# Designing a minibinder against a DUF2294 family protein

How can a small protein grip a mostly helical surface where leucines and a tyrosine lie among charged and polar side chains? It must cover the greasy parts while leaving the polar groups with either a partner or access to water. That is the problem posed by this site on a DUF2294 family protein from Actinomycetota.

Target sequence: MSDSDSGSAARDLPGDRDADGASVDRALTDAVVRTLRALTGRGATSARGFINGDTAVVVMYDALTEGERNLVRKGHADQVKELRYTYQRAMADEVVPAVEQAVGRRVEAFMSANHVDPDHAVEVFILGDPL

Starting binder, 84 residues: MSDFIKKLTEEEVEAILKVETADELVELVIKKLDSIEDEEEFAMQTVEIAKTAAKLPEDIEKEAKSKLLSYLMKRQGELSALQQ

Modelled complex:
Amino acid sequence: MSDSDSGSAARDLPGDRDADGASVDRALTDAVVRTLRALTGRGATSARGFINGDTAVVVMYDALTEGERNLVRKGHADQVKELRYTYQRAMADEVVPAVEQAVGRRVEAFMSANHVDPDHAVEVFILGDPL
Amino acid sequence: MSDFIKKLTEEEVEAILKVETADELVELVIKKLDSIEDEEEFAMQTVEIAKTAAKLPEDIEKEAKSKLLSYLMKRQGELSALQQ
């Protein structure tokens, strides 16, 4: 709309757009990690999140609970992945609104995957229109 | 106990398969899982219940799962927090 204000590109000052993007990335990441902690009693040890276009991704490291890790060590990795996926589907009612509020955009789709050894989980959001 | 998965007893499997409504299944699952104080055992039994419940009519299993997931996540989280 406002053609007069779009041409800056801010490329000589990349920090403004990078800082805004990094702030939204941190808000996205915090929303996901806090929601997981509230639901499972343990949050990931570390996480990294980013938005690229319409895709928001949060990768969580060390996301399994102690019991889940023990089950993986005892040879039950497939069952742990199924359980995590089931919980992640249920988390949509909690995590999607939190992500929408954090990024200011509607979430059109929410997908999850788990890798249990090493322990990584990923939450992927396809973003739509501004809220 | 390496590689051990605690199975449901035959009585427990039979009780799950005899439910006629999602609410009956929900009550049965909570009654069983409330007695578990070990998070690893809780997670294992949840998986075994889900395998058995998948044999039920889809509408019963789906409604029960929807009603149970908040309880399951909250209870497993509580147990995990207590055990560190």

All structures and binding outcomes here are computer predictions, not measurements. Replacements are always made in the binder, and each design is compared with the parent sequence, the best one so far.

## Design 1

Q: What happens with M44E, K51F and G77M?

A: The design is expected to be a much weaker binder, and it has no reliable modelled pose. In the parent sequence, binder M44 rests on target L71, while binder K51 and G77 only graze the target. Placing a charge against leucine may be costly, but the three effects cannot be separated.

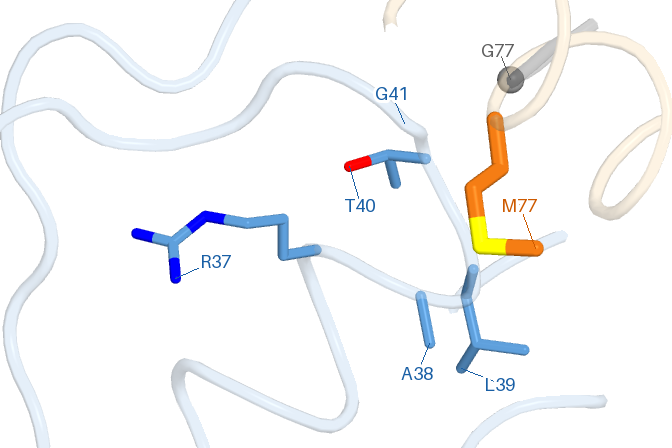
G77M near target L39, T40 and G41, with the old side chain gray, the new one orange and target residues blue. Dashes in these pictures mark polar contacts in a single prediction; a bond that most other predictions lack is treated as absent in the text.

## Design 2

Q: How does the binder fare with A43I and K65M?

A: A much stronger binder is expected, and this becomes the parent sequence. On binder helix 3, A43 hardly reaches target L71 and L83, whereas isoleucine packs against both and against target E68. Binder M44 also gains target H76 and Q79. Binder position 65 skims target T86 before and after, so filling a hydrophobic gap at 43 is the likelier explanation, though it is not tested alone.

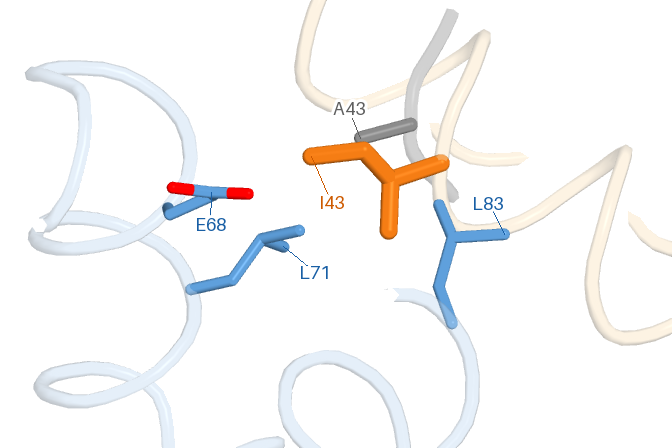
A43I with target E68, L71 and L83.

## Design 3

Q: What do I36V, M44F and M73A do together?

A: Predicted binding is about the same, and the parent sequence stays. Binder position 36 makes no lasting contact, and F44 keeps methionine's partners, target L71, H76 and Q79. Binder A73 trades target L39, Y87, A90 and M91 for T40. New contacts elsewhere, including a salt bridge from binder E61 to target R89, may offset that loss.

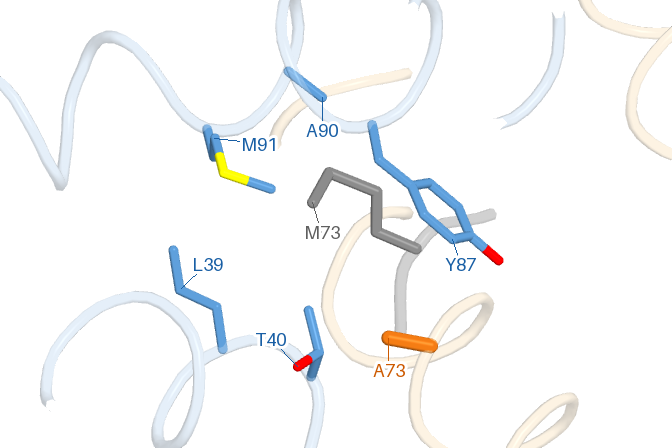
M73A with target L39, T40, Y87, A90 and M91.

## Design 4

Q: What is the effect of F4Y, E40A and Q76T?

A: This design is expected to bind much more weakly, and its placement is uncertain. In the parent sequence, binder E40 hydrogen-bonds to target N70 and forms a salt bridge with target K74, while binder Q76 hydrogen-bonds to target E68 and Y87. The shorter replacements probably cannot keep these links. Binder F4 has no stable contact to lose.

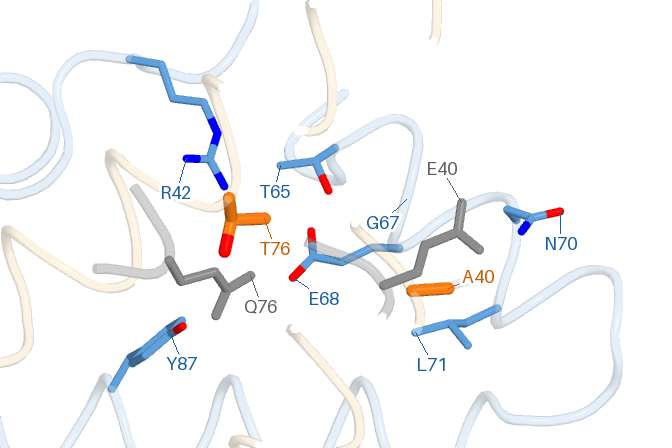
E40A and Q76T with target residues including E68, N70 and Y87.

## Design 5

Q: How do L72I, M73L and S80A compare with the parent sequence?

A: No real change in binding is expected, and they are not kept. On binder helix 4, I72 still meets target Y87 and A80 still meets target T65. Binder L73 holds target L39 and Y87 but loses A90 and M91. These conservative replacements seem to preserve enough packing.

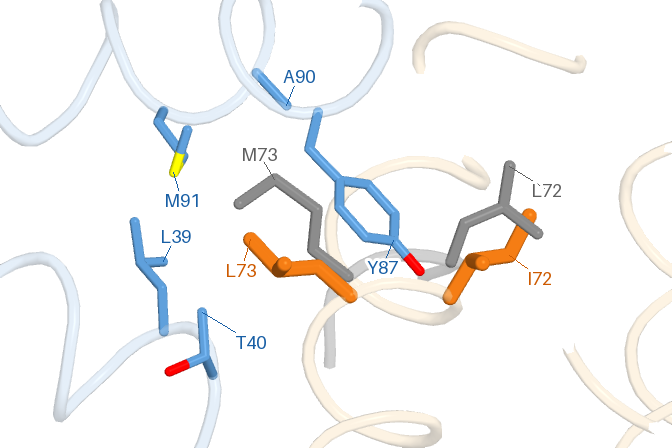
M73L and L72I with target L39, Y87, A90 and M91.

## Design 6

Q: What does I43W do alone?

A: It is expected to make a much weaker binder, with no dependable pose. Binder I43 fits among target E68, L71 and L83, a space probably too tight for tryptophan's rigid double ring.

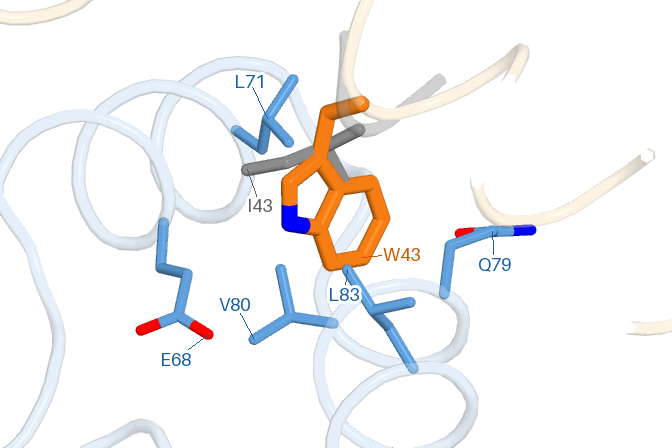
I43W with target E68, L71, Q79, V80 and L83.

## Design 7

Q: What follows from S80H?

A: A weaker binder is expected. Histidine keeps serine's contact with target T65 and adds target E66, but binder E40 stops packing against target N70. The larger side chain may nudge the binder out of position.

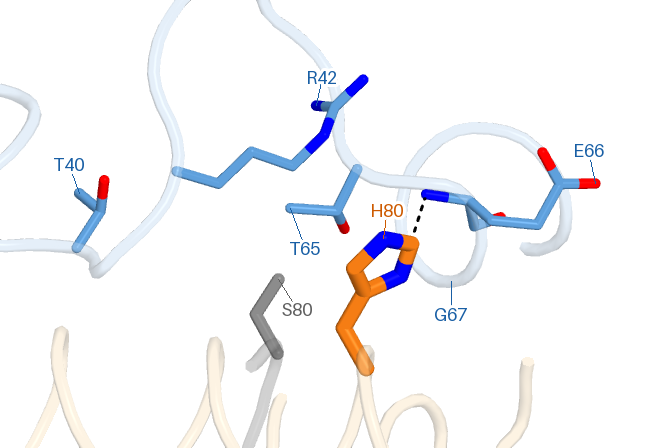
S80H with target R42, T65 and E66.

## Design 8

Q: How does L72M affect binding?

A: The design is expected to be a stronger binder and becomes the parent sequence. Methionine packs against target Y87 as leucine does, and adds a hydrogen bond to it involving the backbone. Binder V47 also gains target L83. The flexible, unbranched side chain may let the helices settle together better.

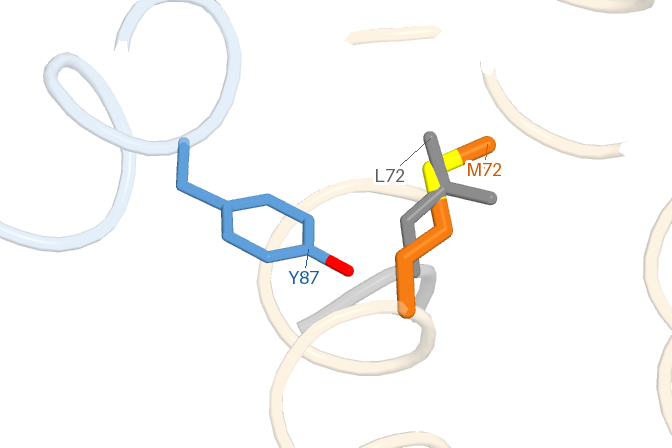
L72M with target Y87.

## Design 9

Q: What comes of F42Y, M44S and L69M?

A: Together they give what is expected to be a much weaker binder. Binder M44 covers target L71, H76 and Q79, whereas serine only brushes Q79, and binder E40 loses its hydrogen bond to target N70. Binder position 42 stays marginal, and M69 exchanges target R89 for Y87. Lost hydrophobic bulk at 44 is a plausible cause, given that phenylalanine is tolerated in design 3.

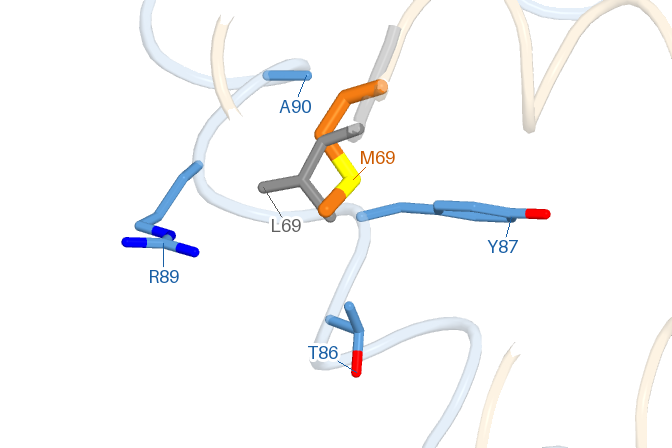
L69M with target T86, Y87, R89 and A90.

## Design 10

Q: What happens with E48Q, M72L and S80H?

A: Expected binding is much weaker. Binder L72 gives up the backbone hydrogen bond to target Y87, H80 again reaches target E66, and position 48 stays off the interface. Designs 7 and 8 each favor the parent's residue at one of these sites, so the two penalties probably combine.

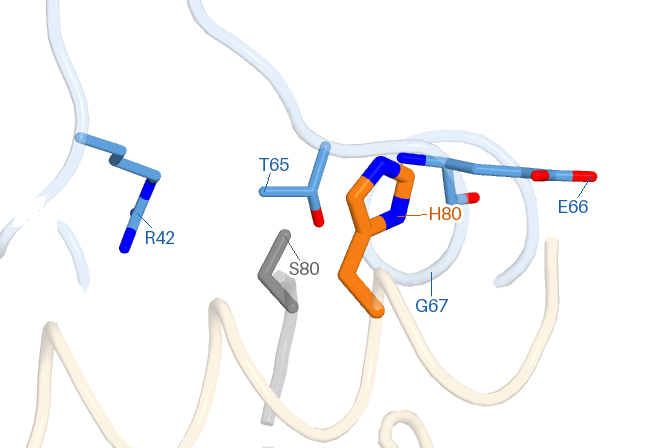
S80H with target R42, T65, E66 and G67.

## Design 11

Q: What is the result of Q76A?

A: This one replacement is expected to make a much weaker binder. Binder Q76 hydrogen-bonds to target E68 and Y87, while alanine keeps no lasting contact. Glutamine's amide, which can both donate and accept hydrogen bonds, appears to be a key anchor.

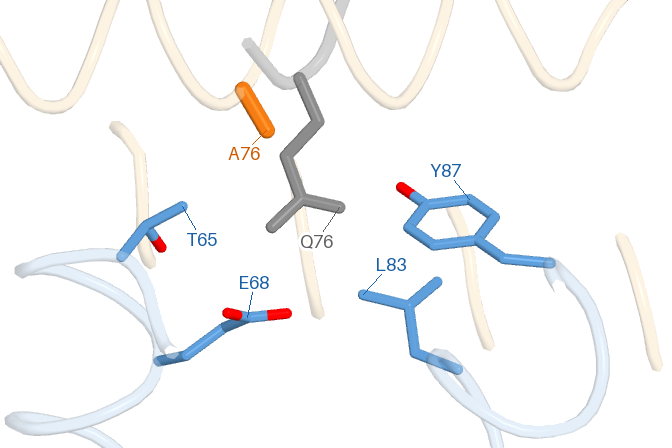
Q76A with target T65, E68, L83 and Y87.

## Design 12

Q: How does the pair K62E and S80R perform?

A: The design is expected to be a weaker binder. Binder position 62 loses its faint contact with target R89. Binder R80 keeps target T65 but also lies against target R42, bringing two positive charges together. Repulsion or bulk may be responsible, though K62E could contribute.

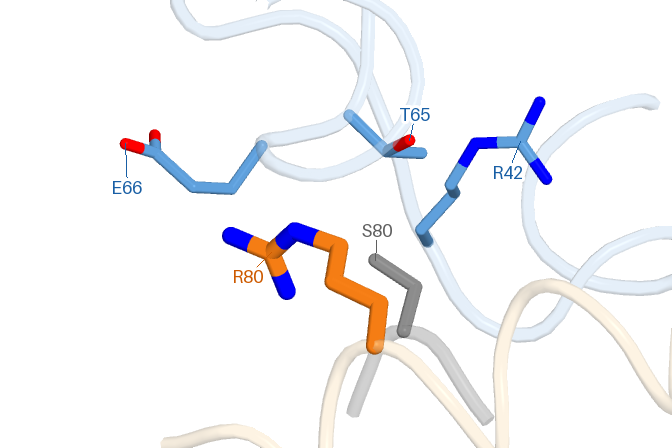
S80R with target R42, T65 and E66.

## Design 13

Q: What do A50V, K51R and L69P bring?

A: They are expected to yield a stronger binder, which becomes the parent sequence. Binder K51 scarcely meets target E82, but arginine packs against it and forms a salt bridge. Binder V50 gains a light touch on target T86, while P69 keeps T86 and loses target R89 and A90. The salt bridge may explain the gain; proline, usually awkward in a helix, may merely be tolerated.

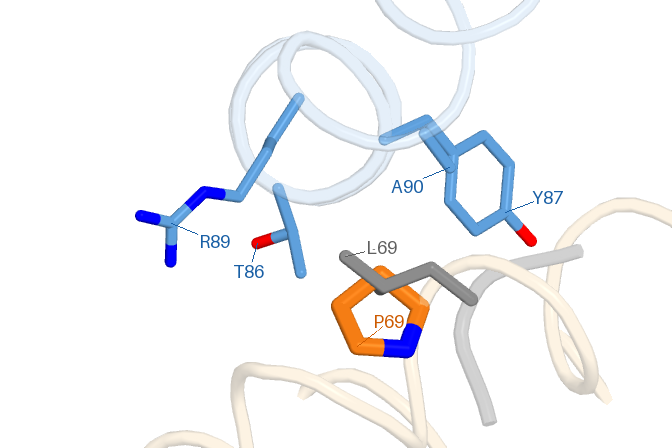
L69P with target T86, Y87, R89 and A90.

## Design 14

Q: What is the outcome of D3V, I43F and K74L?

A: A much weaker binder is expected, and the pose shifts. Binder F43 leaves target E68 and reaches target H76, Q79 and V80, while binder E39 loses its hydrogen bonds to target T65 and G67. Binder positions 3 and 74 also lose their contacts. As with tryptophan, an aromatic ring at 43 may force the helix aside.

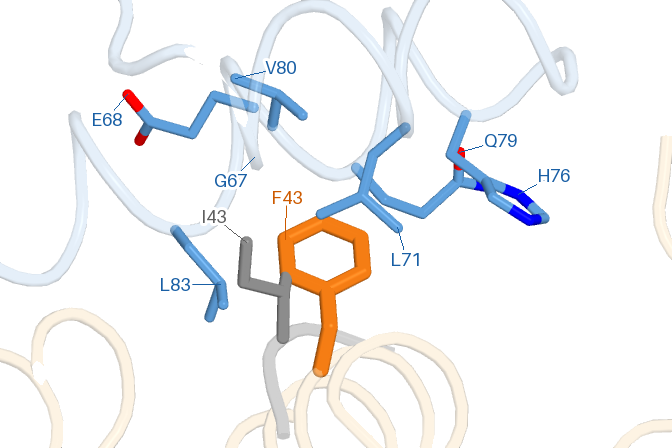
I43F with target E68, L71, H76, Q79, V80 and L83.

## Design 15

Q: How does the binder respond to V47P, M72N and M73Y?

A: It is expected to bind much more weakly. Binder P47 loses valine's packing on target Q79, E82 and L83, and may distort helix 3. Binder N72 still touches target Y87 but lacks the backbone hydrogen bond, and Y73 exchanges target L39 and A90 for T40. Any of the three could matter.

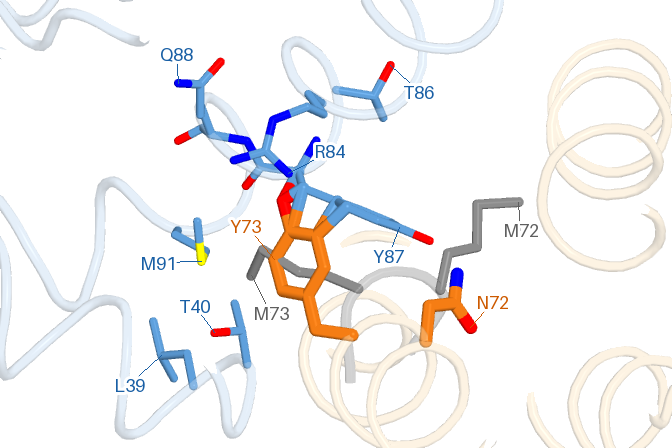
M73Y and M72N with target L39, T40, Y87 and M91.

## Design 16

Q: What changes with T46F, S66Q and Q76K?

A: The result is expected to be a weaker binder. Binder K76 forms a salt bridge with target E68 and still hydrogen-bonds to target Y87, F46 adds target T86 to its contact with L83, and Q66 loses a faint touch on target R89. Meanwhile, binder M72 loses its backbone hydrogen bond, and binder E40 and R51 lose some packing. With gains and losses mixed, the contacts do not settle the cause.

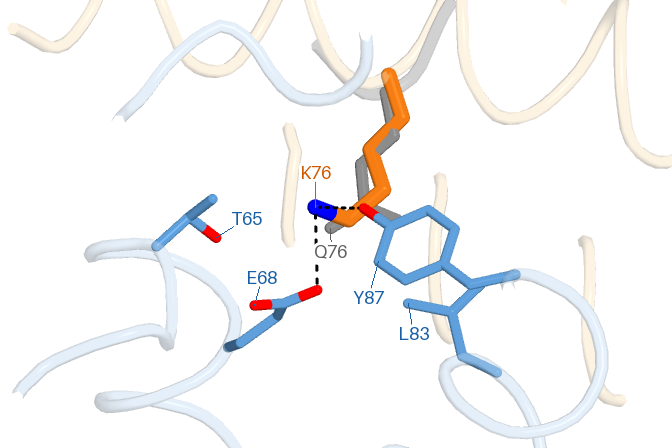
Q76K with target T65, E68, L83 and Y87.

## The best design

Design 13 is the best overall, carrying A43I, K65M, L72M, A50V, K51R and L69P. It has a confidently modelled interface and is expected to be a much stronger binder than the starting sequence.

Final sequence: MSDFIKKLTEEEVEAILKVETADELVELVIKKLDSIEDEEEFIMQTVEIVRTAAKLPEDIEKEAMSKLPSYMMKRQGELSALQQ

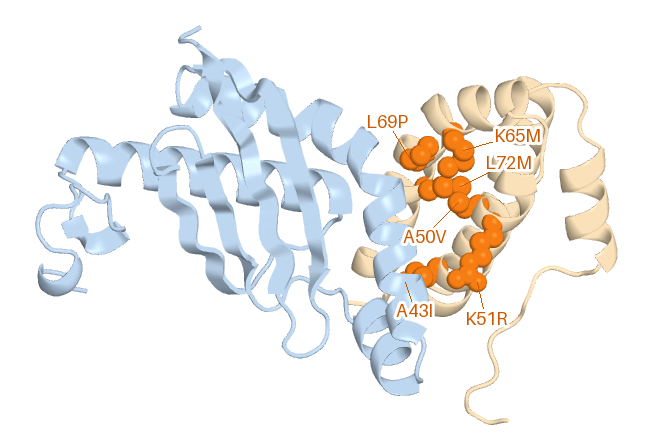
The final complex, with the target pale blue, the binder pale orange and side chains that differ from the start as orange spheres.

## What this target wants

The predictions favor a hydrophobic center on binder helix 3: isoleucine at 43 against target L71 and L83, a large nonpolar residue at 44, and valine at 47. Around it, the best design uses binder E39 and E40 to bond with target T65, G67, N70 and K74, and binder R51 to pair with target E82, although none of these three is tested alone.

On binder helix 4, the predictions favor glutamine at 76, bridging target E68 and Y87, methionine at 72 against target Y87, and a small residue at 80. Binder position 73 appears more forgiving.

They disfavor aromatic rings at binder position 43, alanine at 76 and bulky residues at 80. With less certainty, they also argue against small polar or charged residues at 44 and proline at 47.